# Designing a minibinder for phosphoglycolate phosphatase

The target is phosphoglycolate phosphatase from Bacilli.

Target sequence: MEKNIFKKKKQFLICVDSDGCAMDTMNIKHEKYFGPLAAEVFGIKNRDEFLGIWNRINLYSTTRGINRFKGLVLGLQEAVTNGEEVGDISNLVEWIETTKELSNNSLEKEIAKNPAEDLKKALNWSQKVNTGIEELAGKDAPFPNVLEVLNELHEVADIAIVSSANSEALYSEWERHLLLPHVDVVYGQEAGTKAACISELKDYGYAEDEILMVGDAPGDLNAALKNNVLYYPILFGKETFSWKRLSKEAVKHFTGKTYTGAYQEAVITEFDDLLKQYS

Starting binder: SVQRRIRALANFLAKKIDKYEELMRGEDPEKNRKAIEEVVNIIQNVLHTLLRIMNKARAAGEYEDDEEIEELIEKAERIIEEYEKRQEEESQ

Computed backbone of the complex, before any changes:
Amino acid sequence: MEKNIFKKKKQFLICVDSDGCAMDTMNIKHEKYFGPLAAEVFGIKNRDEFLGIWNRINLYSTTRGINRFKGLVLGLQEAVTNGEEVGDISNLVEWIETTKELSNNSLEKEIAKNPAEDLKKALNWSQKVNTGIEELAGKDAPFPNVLEVLNELHEVADIAIVSSANSEALYSEWERHLLLPHVDVVYGQEAGTKAACISELKDYGYAEDEILMVGDAPGDLNAALKNNVLYYPILFGKETFSWKRLSKEAVKHFTGKTYTGAYQEAVITEFDDLLKQYS
Amino acid sequence: SVQRRIRALANFLAKKIDKYEELMRGEDPEKNRKAIEEVVNIIQNVLHTLLRIMNKARAAGEYEDDEEIEELIEKAERIIEEYEKRQEEESQ
Repeated sequence: MEKNIFKKKKQFLICVDSDGCAMDTMNIKHEKYFGPLAAEVFGIKNRDEFLGIWNRINLYSTTRGINRFKGLVLGLQEAVTNGEEVGDISNLVEWIETTKELSNNSLEKEIAKNPAEDLKKALNWSQKVNTGIEELAGKDAPFPNVLEVLNELHEVADIAIVSSANSEALYSEWERHLLLPHVDVVYGQEAGTKAACISELKDYGYAEDEILMVGDAPGDLNAALKNNVLYYPILFGKETFSWKRLSKEAVKHFTGKTYTGAYQEAVITEFDDLLKQYS
Repeated sequence: SVQRRIRALANFLAKKIDKYEELMRGEDPEKNRKAIEEVVNIIQNVLHTLLRIMNKARAAGEYEDDEEIEELIEKAERIIEEYEKRQEEESQ
């Protein structure tokens, strides 16, 4: 495309994740839909124990934010070691290890070639989750202070959403909560991996130490590391504190070029300790 | 589907274009100045996303042309171009 719609306007770029970072939506999705529906579809007997396993793997450990199908396999495997009988899941495990894309579409294609029961159950579960999550439309909310902090950050940086959520959902959610005026570009699920999105954003002319990835999960840290850009964690269970500190402290290190080194090491260590505490 | 997602984003863009046109018809330019800036920024933002998704879908052979969406894109491009020209003239 000869015309460049998005253009660098400010020296700095802040990339922001949505679920569990700006939007208080990650816990409810797993607690109400992902976990309970997995228990239902796979015939889990001890529901409360399984939901504990599910929430630890997907929310409160070093696997936080893992792809739903990988999280499913990990949860089912641990349930089996605890005595659950979930049937053969070897086809699901193999598909996860060999596919180029962990999506419903890819799974549908795999089922067409190999109509294994575990693959069908996983697709059914994933579709039920998607349907159930639609019930949250209009009941979502950002964490406290996110609007005010984004407004402040936008005075010194261009702001990009970098999220695994569908772009149309991101536009709807962020518009509804008046966050969208503070955003310059949106990279949703269709844009590719978070690492690829940040790499593309670098091509607009931001220096590596002038890009900050703000996220709540190891995948956000990994995307930042792959691009040699900076990372700031939103700590699960301390999201309000994390957003306030971003505005009052971290952004000053970022724009003052004192973020690299001891400061970043301290916030990343804090993040890693939190994730390991529950592992 | 990707076609449904493109249509959803196009519908969002259309609503923002309608908002822009409403603001431009207003009698108080200073009152509307910030709102116009914000809606044009959103138009630029969603247009970028829409075009990126459409180009990717075309490359994958998954997109069917839709004249209504193409007309909407052209309208958004004109709005952005006209806004940028006004901003340049006002800064002289």

All structures and binding outcomes here come from computation, and none is an experimental measurement.

## Step 1

Q: What does R5S do in the binder's first helix?

A: The modelled interaction is about the same. Arg5 hydrogen-bonds to the target's Asn166 and rests against Glu168, whereas serine bonds to the target's Glu190. One polar contact may compensate for the other. The starting design remains the incumbent.

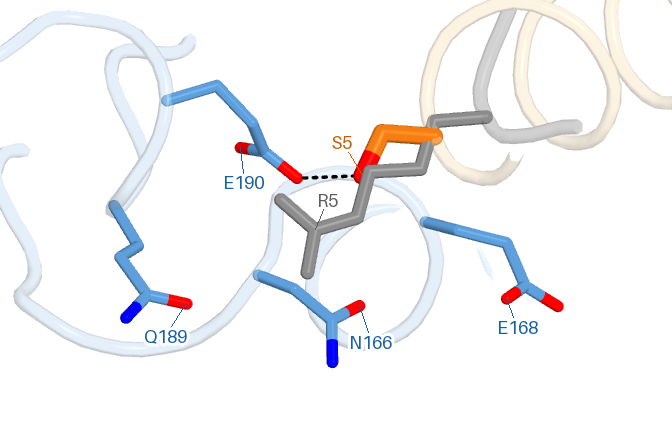
R5S near the target's Asn166, Glu168 and Glu190, with the old side chain gray, the new one orange and target residues blue. Only one of the repeated predictions is pictured each time, with dashes for its possible hydrogen bonds; a bond that most other predictions lack is treated as absent in the text.

## Step 2

Q: How does L9K, one turn along, fare?

A: The modelled interface deteriorates sharply, and the change is dropped. Leu9 lies against the target's Glu168 and Tyr171. Lysine keeps the tyrosine contact and hydrogen-bonds to Ser167, but the binder's Asn45 loses its packing against the target's Tyr171 and Asp184. A charge probably sits poorly where leucine offers a nonpolar surface.

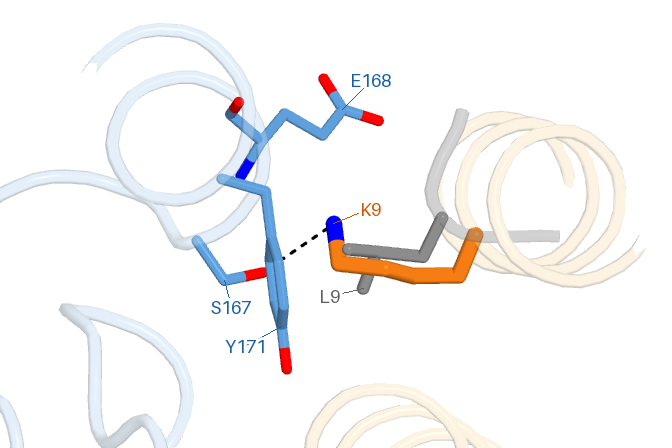
L9K beside the target's Ser167, Glu168 and Tyr171.

## Step 3

Q: What comes of R5M/E38A/E84K, one change in each helix?

A: Predicted binding holds level, so the incumbent stays. Met5 lacks arginine's hydrogen bond to the target's Asn166, Ala38 only grazes the target's Pro181, and Lys84 loses the salt bridge to the target's Lys7. These original contacts appear dispensable.

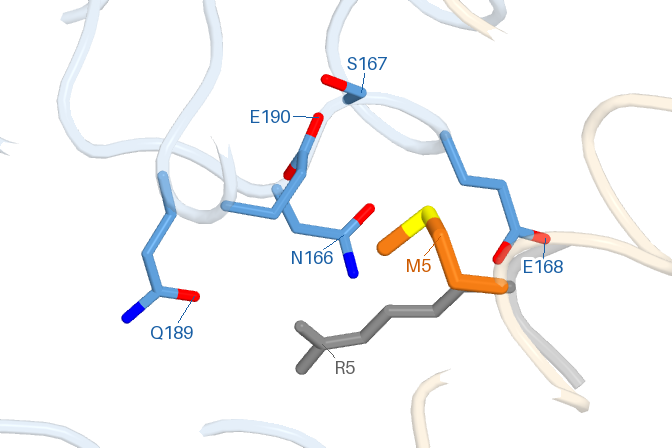
R5M with the target's Asn166, Ser167, Glu168 and Glu190.

## Step 4

Q: What follows from Q44M in the second helix?

A: The modelled interaction gets much weaker, and the change is discarded. The binder adopts a different pose. Gln44 only brushes the target's Ile5 and Lys9, and methionine brushes Ile5, so the local contacts do not explain the loss.

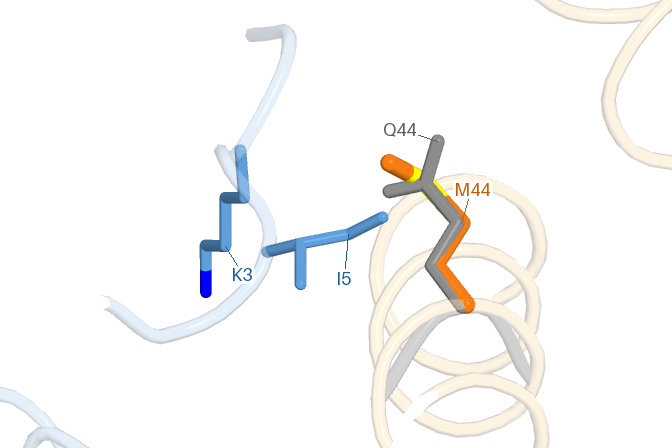
Q44M near the target's Lys3 and Ile5, with the old binder overlaid on the new pose.

## Step 5

Q: How does K56Y, late in the second helix, compare?

A: It scores below the incumbent and is set aside. Lys56 hydrogen-bonds to the backbone of the target's Glu190, a residue tyrosine hardly reaches. A flexible, positive side chain likely suits this acidic area better than an aromatic ring.

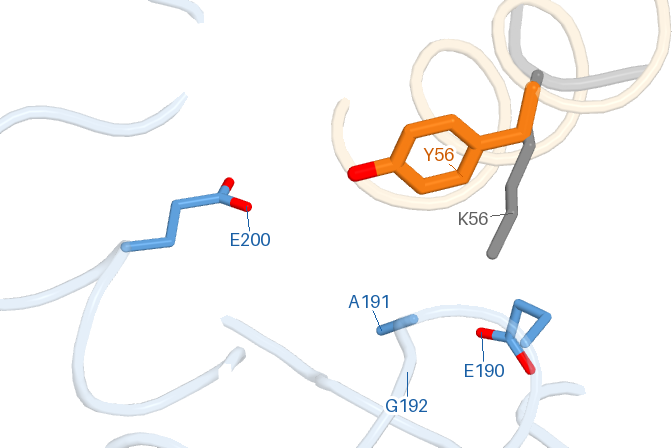
K56Y with the target's Glu190, Ala191 and Glu200.

## Step 6

Q: What is the effect of N41H in the second helix?

A: It is predicted to improve binding, and this design becomes the incumbent. Asn41 hydrogen-bonds to the target's Lys9 and the Val183 backbone. Histidine gives up Lys9, keeps the Val183 bond, adds one to the Pro181 backbone, and nestles against Pro181 and Asp184. Its ring seems to suit this target loop by combining polar atoms with a flat surface.

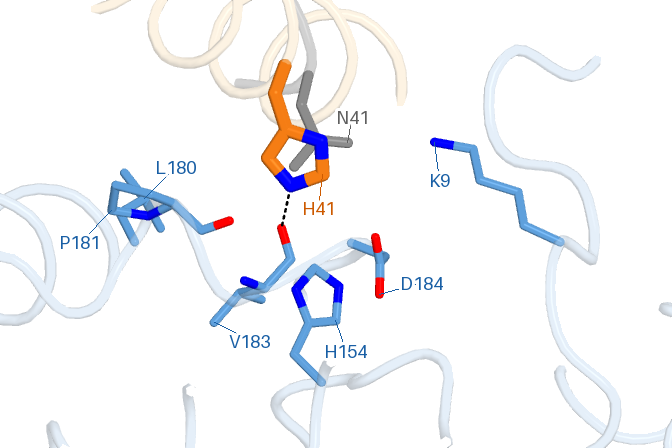
N41H beside the target's Lys9, Pro181, Val183 and Asp184.

## Step 7

Q: What happens with Q44Y/N45W/E81W?

A: The design scores far below the incumbent and is dropped, with no reliable placement on the target. In the incumbent, Gln44 touches the target's Ile5, Glu81 has no lasting contact, and Asn45 hydrogen-bonds to the target's Tyr171 and Val183 backbone. Tryptophan may crowd the closely surrounded position 45, but no single change can be blamed.

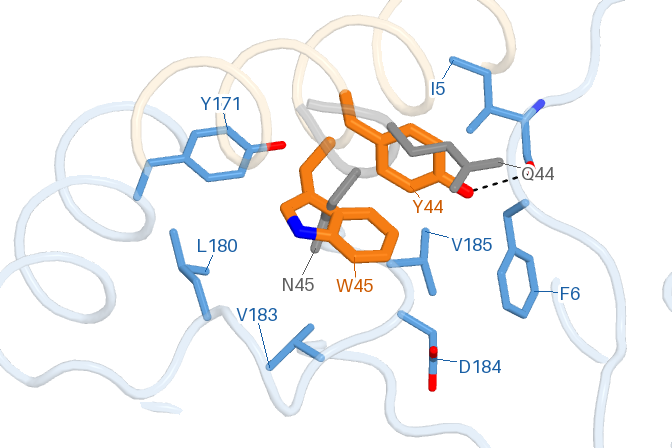
N45W and Q44Y with the target's Ile5, Tyr171, Val183 and Val185.

## Step 8

Q: Where does N45S/R52N/E77I leave the design?

A: The modelled interface improves, and all three changes enter the incumbent. Ser45 keeps the hydrogen bonds to the target's Tyr171 while releasing Val183, Asp184 and Val185. Asn52 replaces arginine's salt bridge to the target's Glu200 with a hydrogen bond and gives up Tyr187 and Ala191. Ile77 makes no lasting contact, where glutamate grazed the target's Met1.

Nearby, the binder's Val46 backbone gains a hydrogen bond to the target's Tyr171, and His48 gains one to Tyr187. The binder's Lys56 shifts its backbone partner from Glu190 to Ala191. Smaller side chains may let the helix settle better, though the credit belongs to the set.

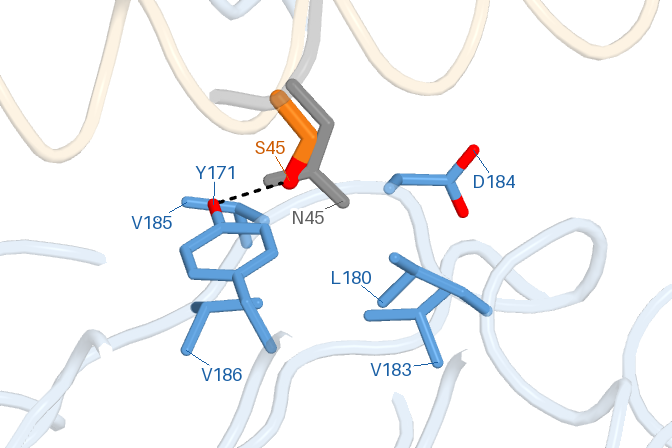
N45S among the target's Tyr171, Val183, Asp184 and Val185.

## Step 9

Q: What does A8G do in the first helix?

A: The modelled interaction hardly changes, and alanine stays. Glycine loses most of the contact with the target's Glu168, while the binder's Arg5 gains a hydrogen bond to the target's Asn166. Alanine's methyl group seems to contribute little.

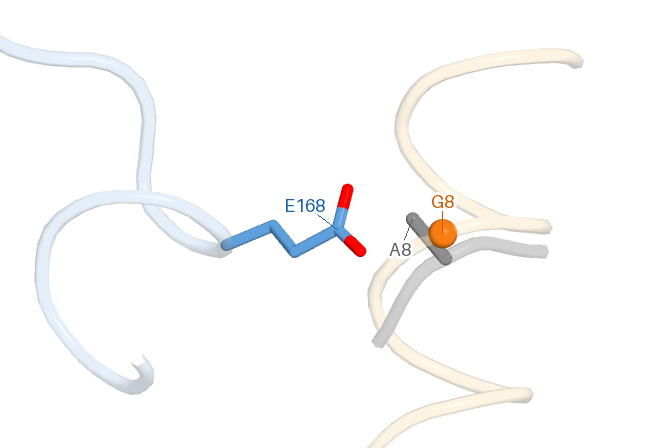
A8G next to the target's Glu168.

## Step 10

Q: How does E38Y/H41K/K56M perform?

A: It is predicted to impair binding severely and is discarded, with no trustworthy pose emerging. In the incumbent, Glu38 touches the target's Pro181, His41 bonds to the backbone of the same loop, and Lys56 bonds to the target's Ala191 backbone and pairs with Glu200. Removing anchors at both ends of the helix could explain the loss, but their shares are unknown.

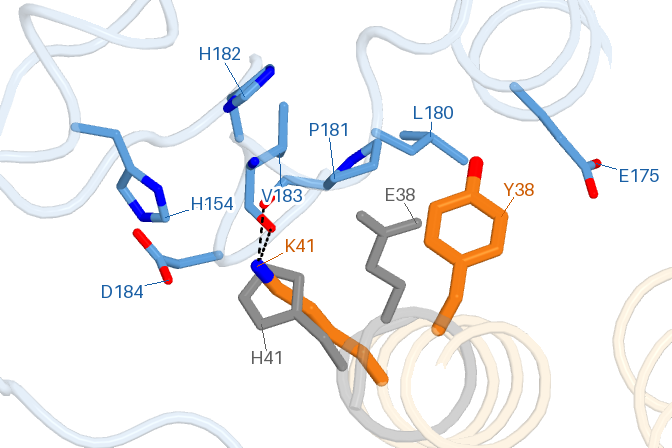
H41K and E38Y beside the target's Pro181, Val183 and Asp184.

## Step 11

Q: What results from F12Y/E27G/E68D?

A: The design scores level with the incumbent, which stays. Like phenylalanine, Tyr12 lies against the target's Tyr171 and Glu175, and it adds a hydrogen bond to Glu175. Binder positions 27, in a loop, and 68, in the third helix, make no lasting target contact before or after.

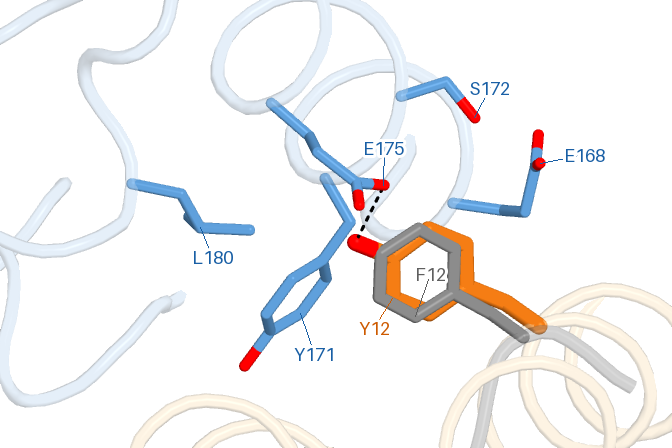
F12Y with the target's Tyr171, Glu175 and Leu180.

## Step 12

Q: And F12Y alone?

A: Predicted binding is essentially unchanged, so Phe12 remains. Tyrosine keeps the target's Tyr171 contact and trades packing against Glu175 for a hydrogen bond, while the binder's His41 loses packing against the target's Val183. The new bond may only repay the cost of taking the polar groups out of water.

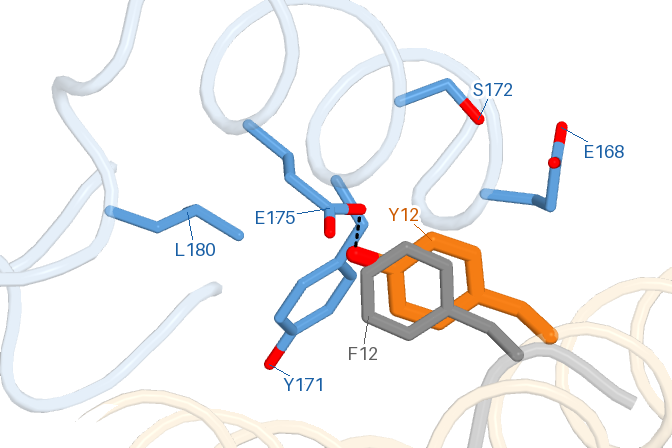
F12Y near the target's Glu168, Tyr171 and Glu175.

## Step 13

Q: What about F12Y/L47A/L51V?

A: The modelled interface is about as good, and the incumbent stands. Tyr12 again bonds to the target's Glu175. Ala47 and Val51 still touch the target's Ile5, as both leucines do, and the binder's Gln44 gains a hydrogen bond to the target's Lys9. Smaller nonpolar residues appear adequate here.

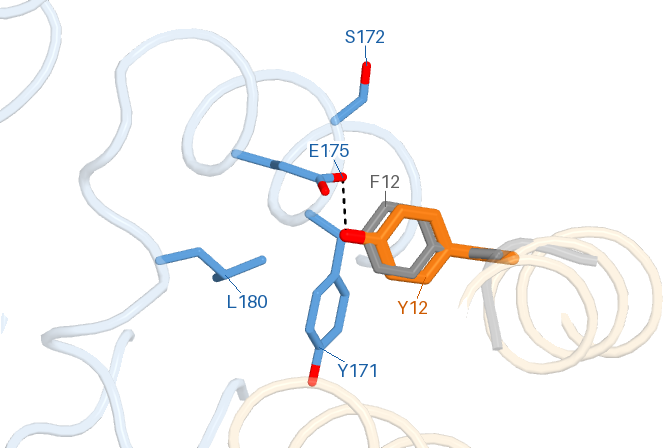
F12Y beside the target's Tyr171, Ser172 and Glu175.

## Step 14

Q: How does R5S/Q44A/E70S turn out?

A: It scores about the same and is not kept. Ser5 hydrogen-bonds to the target's Glu190, replacing arginine's salt bridge there and its bond to Gln189. Ala44 skims the target's Ile5 much as glutamine does, and position 70 has no lasting contact either way. Glutamine thus seems unnecessary at 44, despite the methionine result.

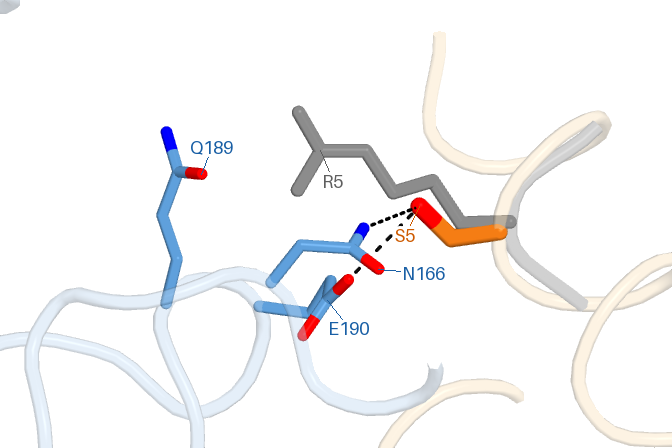
R5S with the target's Asn166, Gln189 and Glu190.

## The final design

The best design is the incumbent from step 8, carrying N41H/N45S/R52N/E77I. It scores above the start, and its interface is predicted with confidence.

Final binder: SVQRRIRALANFLAKKIDKYEELMRGEDPEKNRKAIEEVVHIIQSVLHTLLNIMNKARAAGEYEDDEEIEELIEKAIRIIEEYEKRQEEESQ

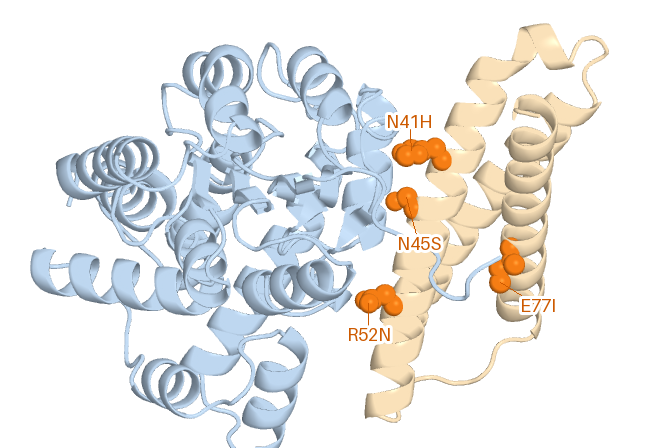
The final complex, with the target pale blue, the binder pale orange and side chains that differ from the start as orange spheres.

## What this target wants

The predictions favor a binder that surrounds the target's Tyr171. That means nonpolar leucine at binder position 9, phenylalanine or tyrosine at 12, and hydrogen bonds from Ser45, Thr49 and the Val46 backbone.

On one side, histidine at binder position 41 is favored against the target's Pro181 to Asp184 loop. On the other, the binder's Lys56 and Asn52 engage the target's Glu200, with Ser45 and Asn52 supported only as a set with Ile77. The binder's His48 contacts the target's Ile5, Phe6, Val185 and Tyr187, and Lys16 pairs with Glu175, though neither binder residue is varied.

Binder positions 5, 8, 47 and 51 tolerate smaller residues without predicted gain. The models argue against lysine at 9, methionine at 44 and tyrosine at 56. They also disfavor the combination that puts large aromatics at 44, 45 and 81, and the one that replaces Glu38, His41 and Lys56 together.